Biochemist: The site on this ABM domain-containing protein mixes greasy and aromatic side chains with strand backbone and scattered charges. How does a small binder satisfy all three?

The target is: MTDSLNSKTHTADPVVLIKTYTVPSEEADYFTEAYQENARIMSTQPGFIRSRLHRPLADAPETRFVHVAEWSSGTELDRATGNQEWHAALKRLFDDPELHITSEPASYRVVVEFRAS

The starting minibinder, of 74 residues, is: SEVEREAERIIRKLRELFRAYEEAGGKDADKTIEKARRIISGASPEVKKAIFDYYYENGDKNKPMKNVVFFLLF

Backbone model:
């Protein structure tokens, strides 16, 4: 399932990004360390709420991480994607010969939520 | 090389897509982004890197599209 990154409908509702990053499992620890610069930069941007990078509990030849990030609005997310430090951090990741990343981006909205009683 | 040829093919499709979007006055942004996602989806890591490098080096006149492409690549 994929949704637009840029909604033209007005909303004050948070936007949830759910992305997967797949790397060969021998690169997984290194990817976790390398990913932190990207996350730190985005964490400083207006509208950033929270992000988590999840690692599967089961072993496999490839490690499929699930990234979940919350932003206050799509407008603020779009503005954050223009950050030049973030672009430079992406270049460092794409240039790193020790990383072979496959990603599948998607945007979601919350349609059902439950909280602890 | 095969990677470079595929990257050039994808970049050409993206440029045509974004040009059509701008010529239409910025209508149907959601449809445009979904088409860009489909064009990029399935590209190998090597092809994605080549696409990234193109927009990184040539992005100034493509700024709004550059940001969308980077988001879709990573």
């Amino acid at each position: 399932m994929t949704d637009s990154l840029n909604s033209k409908t007005h909303t004050a509702d948070p936007v949830v990004l759910i992305k997967t990053y797949t790397v060969p499992s021998e690169e997984a620890d290194y990817f976790t360390e390398a990913y932190q610069e990207n996350a730190r930069i985005m964490s400083t941007q207006p509208g950033f709420i929270r992000s988590r990078l999840h690692r599967p509990l089961a072993d496999a030849p490839e490690t499929r991480f699930v990234h979940v990030a919350e932003w206050s609005s799509g407008t603020e997310l779009d503005r954050a994607t223009g950050n030049q430090e973030w672009h430079a951090a992406l270049k460092r990741l794409f240039d790193d010969p020790e990383l072979h990343i496959t990603s599948e981006p998607a945007s979601y909205r919350v349609v059902v939520e439950f909280r602890a009683s | 090389s095969e990677v470079e040829r595929e990257a050039e093919r994808i970049i050409r499709k993206l440029r045509e897509l974004f040009r059509a979007y701008e010529e239409a006055g910025g209508k149907d942004a959601d449809k445009t982004i979904e088409k860009a996602r489909r064009i990029i989806s399935g590209a190998s890591p090597e092809v994605k890197k080549a696409i990234f490098d193109y927009y990184y080096e040539n992005g100034d006149k493509n700024k709004p599209m550059k940001n969308v492409v980077f988001f879709l690549l990573f």

Structural biologist: Every structure and outcome here is computed, not measured. Initially, binder helices 3 and 4 supply most contacts, while the terminal Phe74 lies against target Tyr21, Tyr35, Leu90 and Leu93. Each round changes the best binder so far, the parent sequence, and is compared with it.

Biochemist: Does predicted binding rise after Asn67→Tyr and Phe74→Leu?

Structural biologist: No, it is predicted to fall sharply. Residue 67, in helix 4, trades target Thr81 for Gly82 and His87. Leu74 keeps target Leu90 and Leu93 but leaves both tyrosines, and the binder shifts. Either change could be responsible.

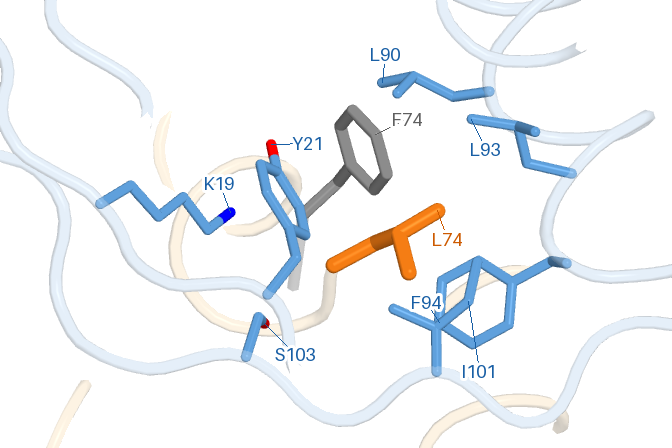
Phe74→Leu, with the old side chain gray, the new one orange, and target residues including Tyr21, Leu90 and Leu93 blue. These views use one predicted model apiece and draw its polar contacts as dashes; a bond that most other predictions lack is treated as absent in the text.

Biochemist: Sort Glu34→Leu, Leu73→Pro and Phe74→Ile, together: stronger, weaker or unchanged.

Structural biologist: Much weaker, as modelled. Residue 34, in helix 2, makes no lasting contact either way. Pro73 loses the backbone hydrogen bond to target Ser103, plausibly because proline lacks an amide hydrogen. In the displaced binder, Ile74 bonds there instead but loses the ring's packing.

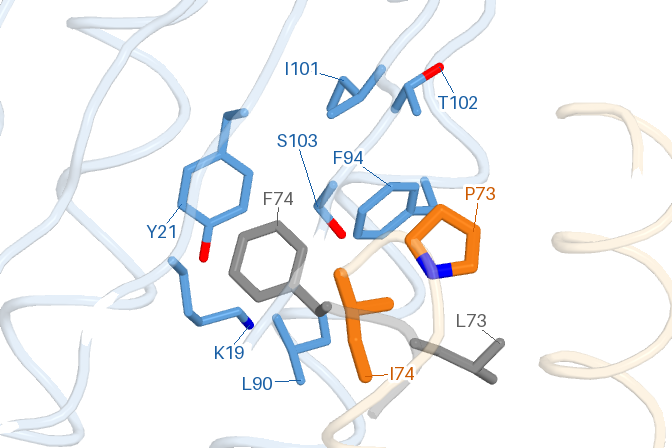
Phe74→Ile and Leu73→Pro, with target Tyr21, Leu90 and Ser103.

Biochemist: In your view, do Asn67→Thr and Phe74→Met push modelled affinity up or down?

Structural biologist: Far down, by prediction. Neither new residue can be placed reliably, so contacts cannot explain this result.

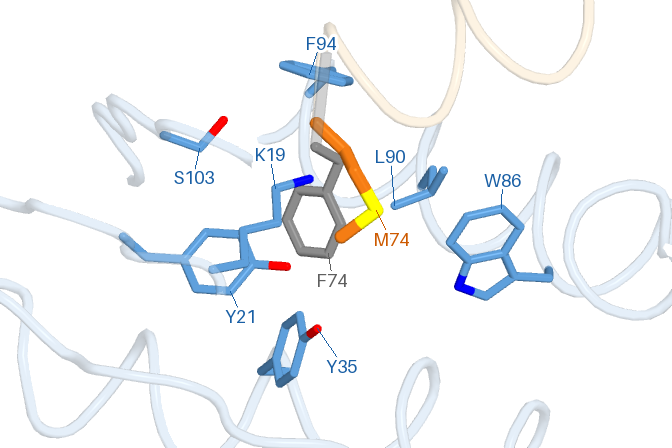
Phe74→Met, with target Tyr21, Tyr35 and Leu90.

Biochemist: Is weaker binding predicted with Lys48→Gly, Phe71→Leu and Leu73→Lys?

Structural biologist: Yes, much weaker binding is predicted. Gly48, in helix 3, loses the hydrogen bond to target Ser103, although Lys73 keeps its own. Leu71, in helix 4, lets go of target Lys19, the binder moves, and its Phe74 stops packing against both target tyrosines. Several anchors seem to loosen together.

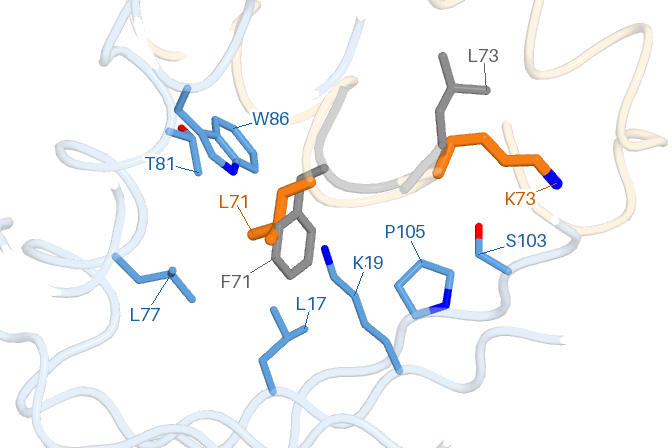
Phe71→Leu and Leu73→Lys, with target Leu17, Lys19 and Ser103.

Biochemist: Determine whether computed binding rises after Lys61→Asp, Lys63→Pro and Pro64→Arg.

Structural biologist: Yes, predicted binding rises, and all three enter the parent sequence. None steadily touches the target before or after, so contacts offer no explanation. They sit where a loop enters helix 4, and aspartate and proline may help start that helix.

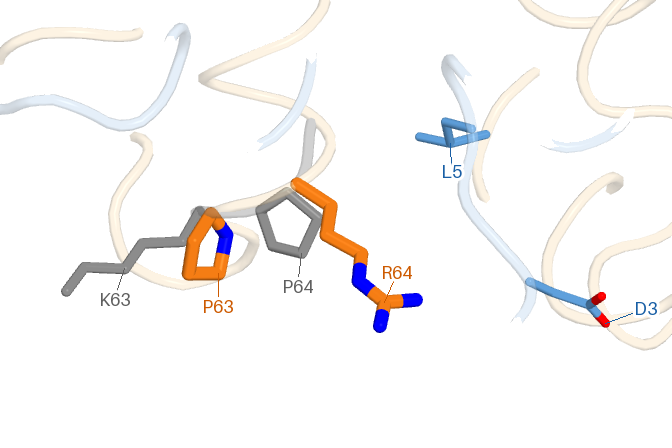
Pro64→Arg and Lys63→Pro, with target Asp3 and Leu5.

Biochemist: Stronger, weaker or unchanged with the binder's Tyr21→Val, Phe52→Val and Asp53→Gln?

Structural biologist: Far weaker, in the prediction. Phe52, in helix 3, covers target Leu90, Lys91 and Phe94, whereas valine reaches only Lys91, probably leaving greasy surface bare. Gln53 hydrogen-bonds to that lysine, but binder Lys49 loses its salt bridge to target Asp95. Binder residue 21, in helix 1, stays outside the interface.

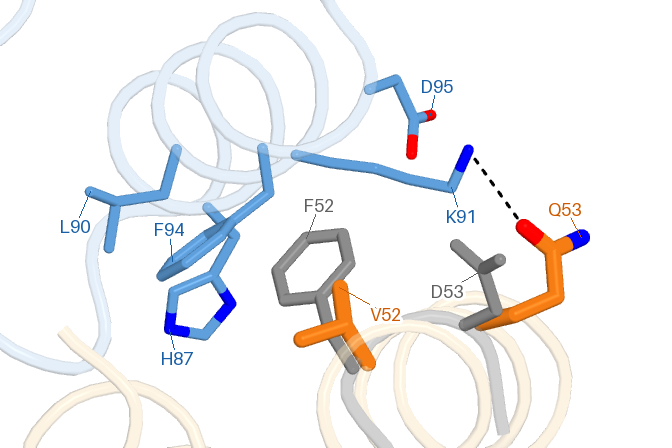
Phe52→Val and Asp53→Gln, with target Leu90, Lys91 and Phe94.

Biochemist: Which way do Ala29→Pro and Phe74→Leu push predicted affinity?

Structural biologist: Down, as computed. Pro29, in helix 2, only grazes target Ser7. Leu74 retains backbone bonding and adds target Phe94, but gives up Tyr35 and Asn38, suggesting that it fills the pocket less fully.

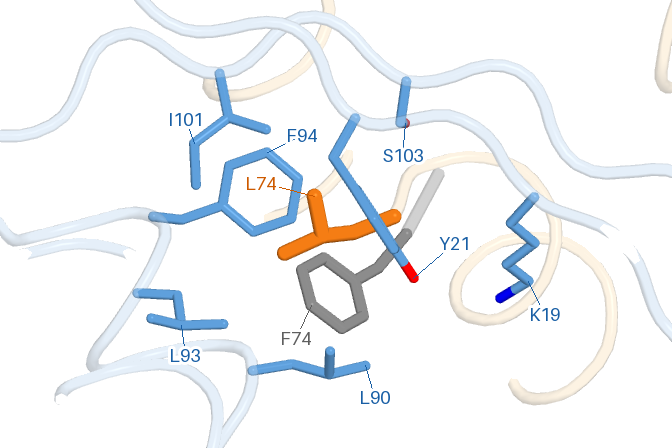
Phe74→Leu, with target Lys19, Tyr21 and Phe94.

Biochemist: Is Phe18→Ile with Phe74→Tyr expected to bind less well than the parent sequence?

Structural biologist: Yes, far poorer binding is expected. Ile18, in helix 1, picks up target Leu5, but Tyr74 stops packing against target Tyr21, Tyr35, Asn38 and Leu93. Its hydroxyl may be hard to accommodate in this mostly nonpolar pocket.

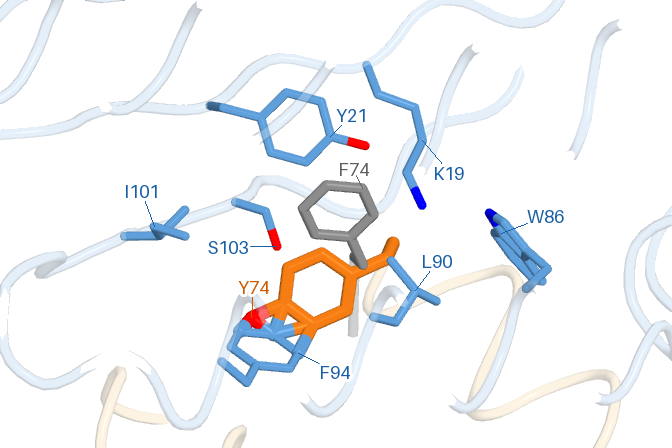
Phe74→Tyr, with target Tyr21, Leu90 and Phe94.

Biochemist: Is binding predicted to rise with Lys27→Leu, Asp53→Gln and Tyr56→Glu?

Structural biologist: No, modelled binding falls steeply. Tyr56, in helix 3, rests on target His87 and Lys91, while glutamate merely brushes the lysine. Gln53 removes a like charge near target Asp95, but binder Lys49 again loses its bridge there. Loop residue 27 remains out of contact. Losing the ring may outweigh any relief of repulsion.

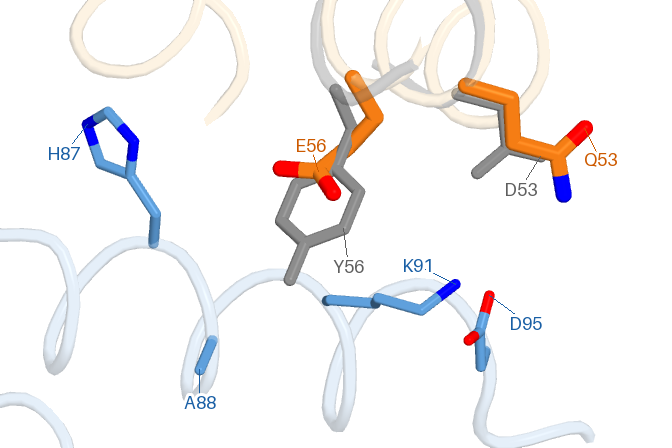
Tyr56→Glu and Asp53→Gln, with target His87, Lys91 and Asp95.

Biochemist: Classify Ala29→Pro with Lys48→Arg: stronger, weaker or unchanged.

Structural biologist: Stronger, by prediction, and both join the parent sequence. Arg48 keeps lysine's bond to the target Ser103 backbone, and adds hydrogen bonding to that serine, packing against Thr102 and a salt bridge with Glu104. Binder Arg37 and Ser41 also engage that glutamate, and binder Pro45 meets target His100. Pro29 has no steady contact, so arginine's broad guanidinium group is the likelier cause, though it is not tested alone.

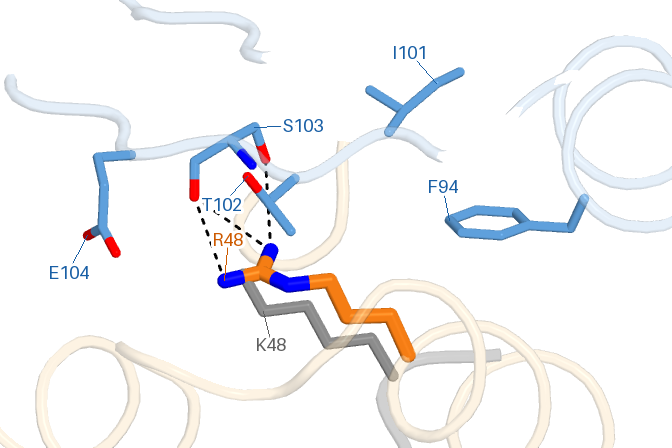
Lys48→Arg, with target Thr102, Ser103 and Glu104.

Biochemist: What is your reading of Arg48→Lys, Arg64→Pro and Lys66→Glu: modelled affinity up or down?

Structural biologist: Predicted affinity goes down. Lys48 only skims target Phe94 and Ser103, and the repositioned binder loses its bonds to target Glu104. In helix 4, residue 64 still touches no target residue steadily, and Glu66 drops a faint contact with target His87. This fits a role for Arg48 without isolating it.

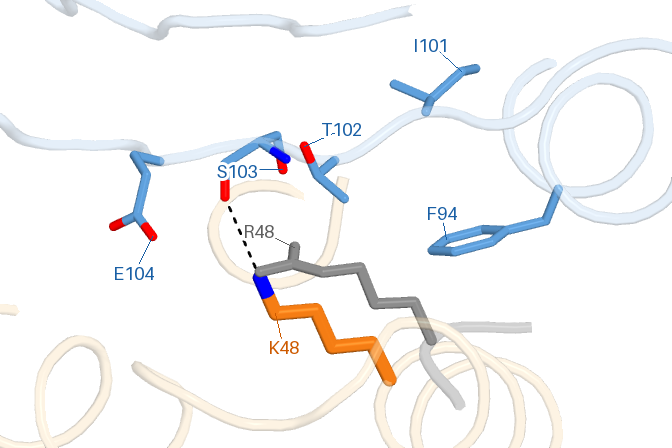
Arg48→Lys, with target Phe94, Ser103 and Glu104.

Biochemist: Are Glu46→Asp and Phe52→Met expected to weaken binding?

Structural biologist: Yes, a large loss is expected. In helix 3, Asp46 loses a glancing contact with target His100, and Met52 holds target Lys91 and Phe94 but misses Leu90. Binder Arg37 and Ser41 also release target Glu104. A flexible chain may substitute poorly for the flat ring.

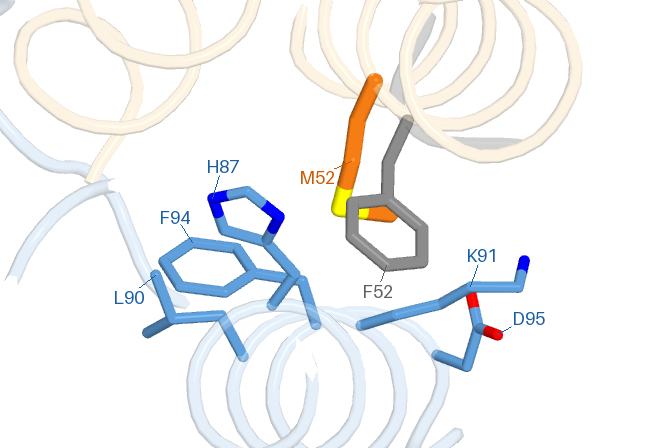
Phe52→Met, with target Leu90, Lys91 and Phe94.

Biochemist: Determine whether predicted binding rises after Glu46→Tyr and Phe74→Leu.

Structural biologist: No, computed binding stays about flat, so the parent sequence stands. Tyr46 lies against target His100 and hydrogen-bonds to it. Leu74 loses target Tyr35 and Asn38, keeps Tyr21 and gains Ile101. Tyrosine may offset a cost, or leucine may be tolerated in this background.

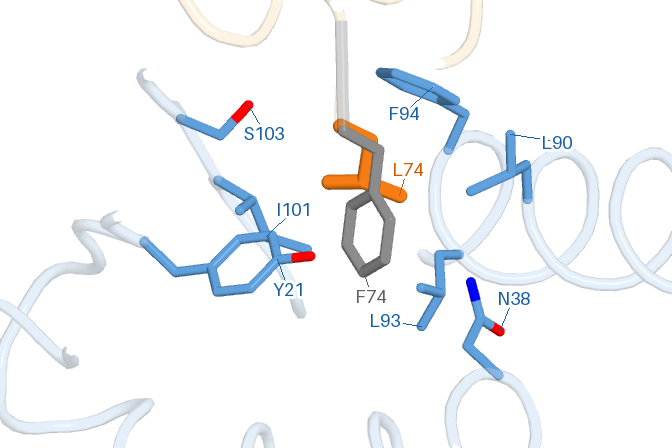
Phe74→Leu, with target Tyr21, Asn38 and Ile101.

Biochemist: Where does Phe70→His with Phe71→Asn belong: stronger, weaker or unchanged?

Structural biologist: Much weaker, as predicted. These helix 4 residues gain hydrogen bonds to target His87 and Lys19, respectively. However, His70 leaves target Leu90, and Asn71 leaves target Leu17 and Pro105. The polar bonds apparently cannot repay the lost hydrophobic burial.

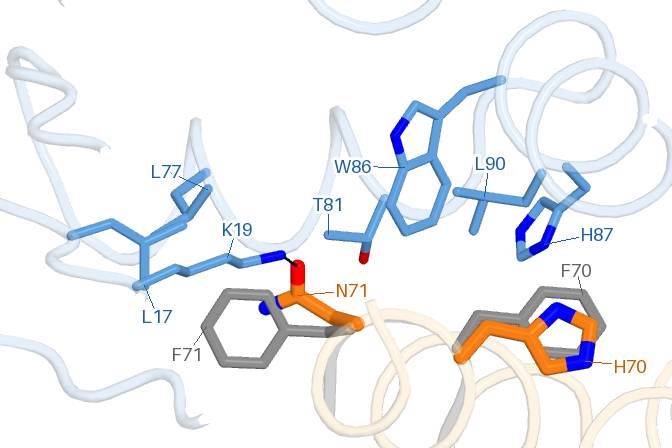
Phe71→Asn and Phe70→His, with target Leu17, Lys19, His87 and Leu90.

Biochemist: Do Glu46→Thr, Leu72→Met and Phe74→Met move computed affinity up or down?

Structural biologist: Far down, in the model. Met72, in helix 4, settles against target Pro105, but Thr46 has no stable contact, and Met74 loses packing with target Tyr21, Tyr35 and Asn38 despite keeping its backbone bonds. Binder Pro45 and Arg48 also lose packing, so the cost may be shared.

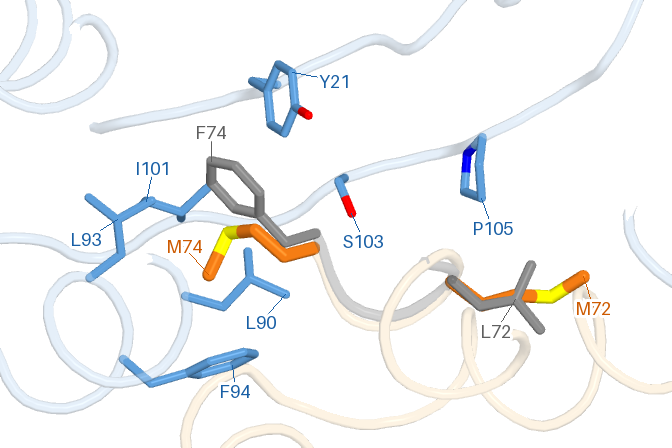
Phe74→Met and Leu72→Met, with target Tyr21, Leu90 and Pro105.

Biochemist: Is poorer binding expected from Arg37→Phe and Phe70→Tyr?

Structural biologist: Yes, much poorer binding is predicted. Phe37, in helix 2, touches target Glu104 and Pro105 but cannot form the salt bridge, and binder Ser41 loses its bond to that glutamate. Tyr70 keeps target His87 and Leu90 but leaves Trp86. Either the missing charge or the added hydroxyl could matter.

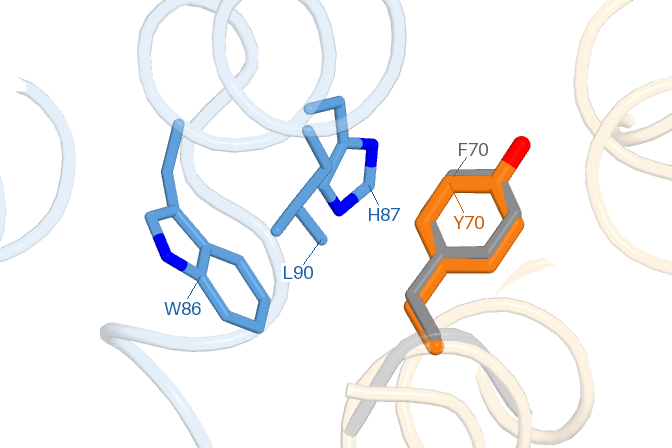
Phe70→Tyr, with target Trp86, His87 and Leu90.

Biochemist: Which design comes out best overall?

Structural biologist: The one carrying Ala29→Pro, Lys48→Arg, Lys61→Asp, Lys63→Pro and Pro64→Arg. It is predicted to bind far better than the start, with a confidently modelled interface.

Its sequence is: SEVEREAERIIRKLRELFRAYEEAGGKDPDKTIEKARRIISGASPEVRKAIFDYYYENGDDNPRMKNVVFFLLF

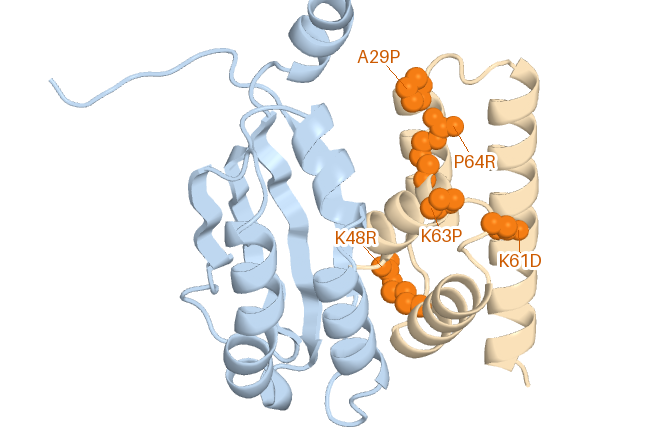
The final complex, with the target pale blue, the binder pale orange, and side chains that differ from the start as orange spheres.

Biochemist: What, then, does this target want from a binder?

Structural biologist: The predictions favor an aromatic core with a polar rim, although grouped changes make each residue's role an inference. Binder Phe52 and Tyr56 cover the target helix from His87 to Phe94, binder Phe70 meets target Trp86 and Leu90, and binder Phe71 meets target Leu17 and Lys19. The terminal Phe74 reaches target Tyr21 and Tyr35; leucine there breaks even only in the variant with Tyr46.

At the rim, they favor binder Arg48, Arg37 and Ser41 around target Glu104, plus backbone hydrogen bonds to target Lys19, Tyr21 and Ser103. Away from the interface, they favor binder Asp61, Pro63 and Arg64 as a set. They argue against proline at 73, removing the rim arginines, and making the core aromatics smaller, more flexible or more polar, even when that buys a hydrogen bond.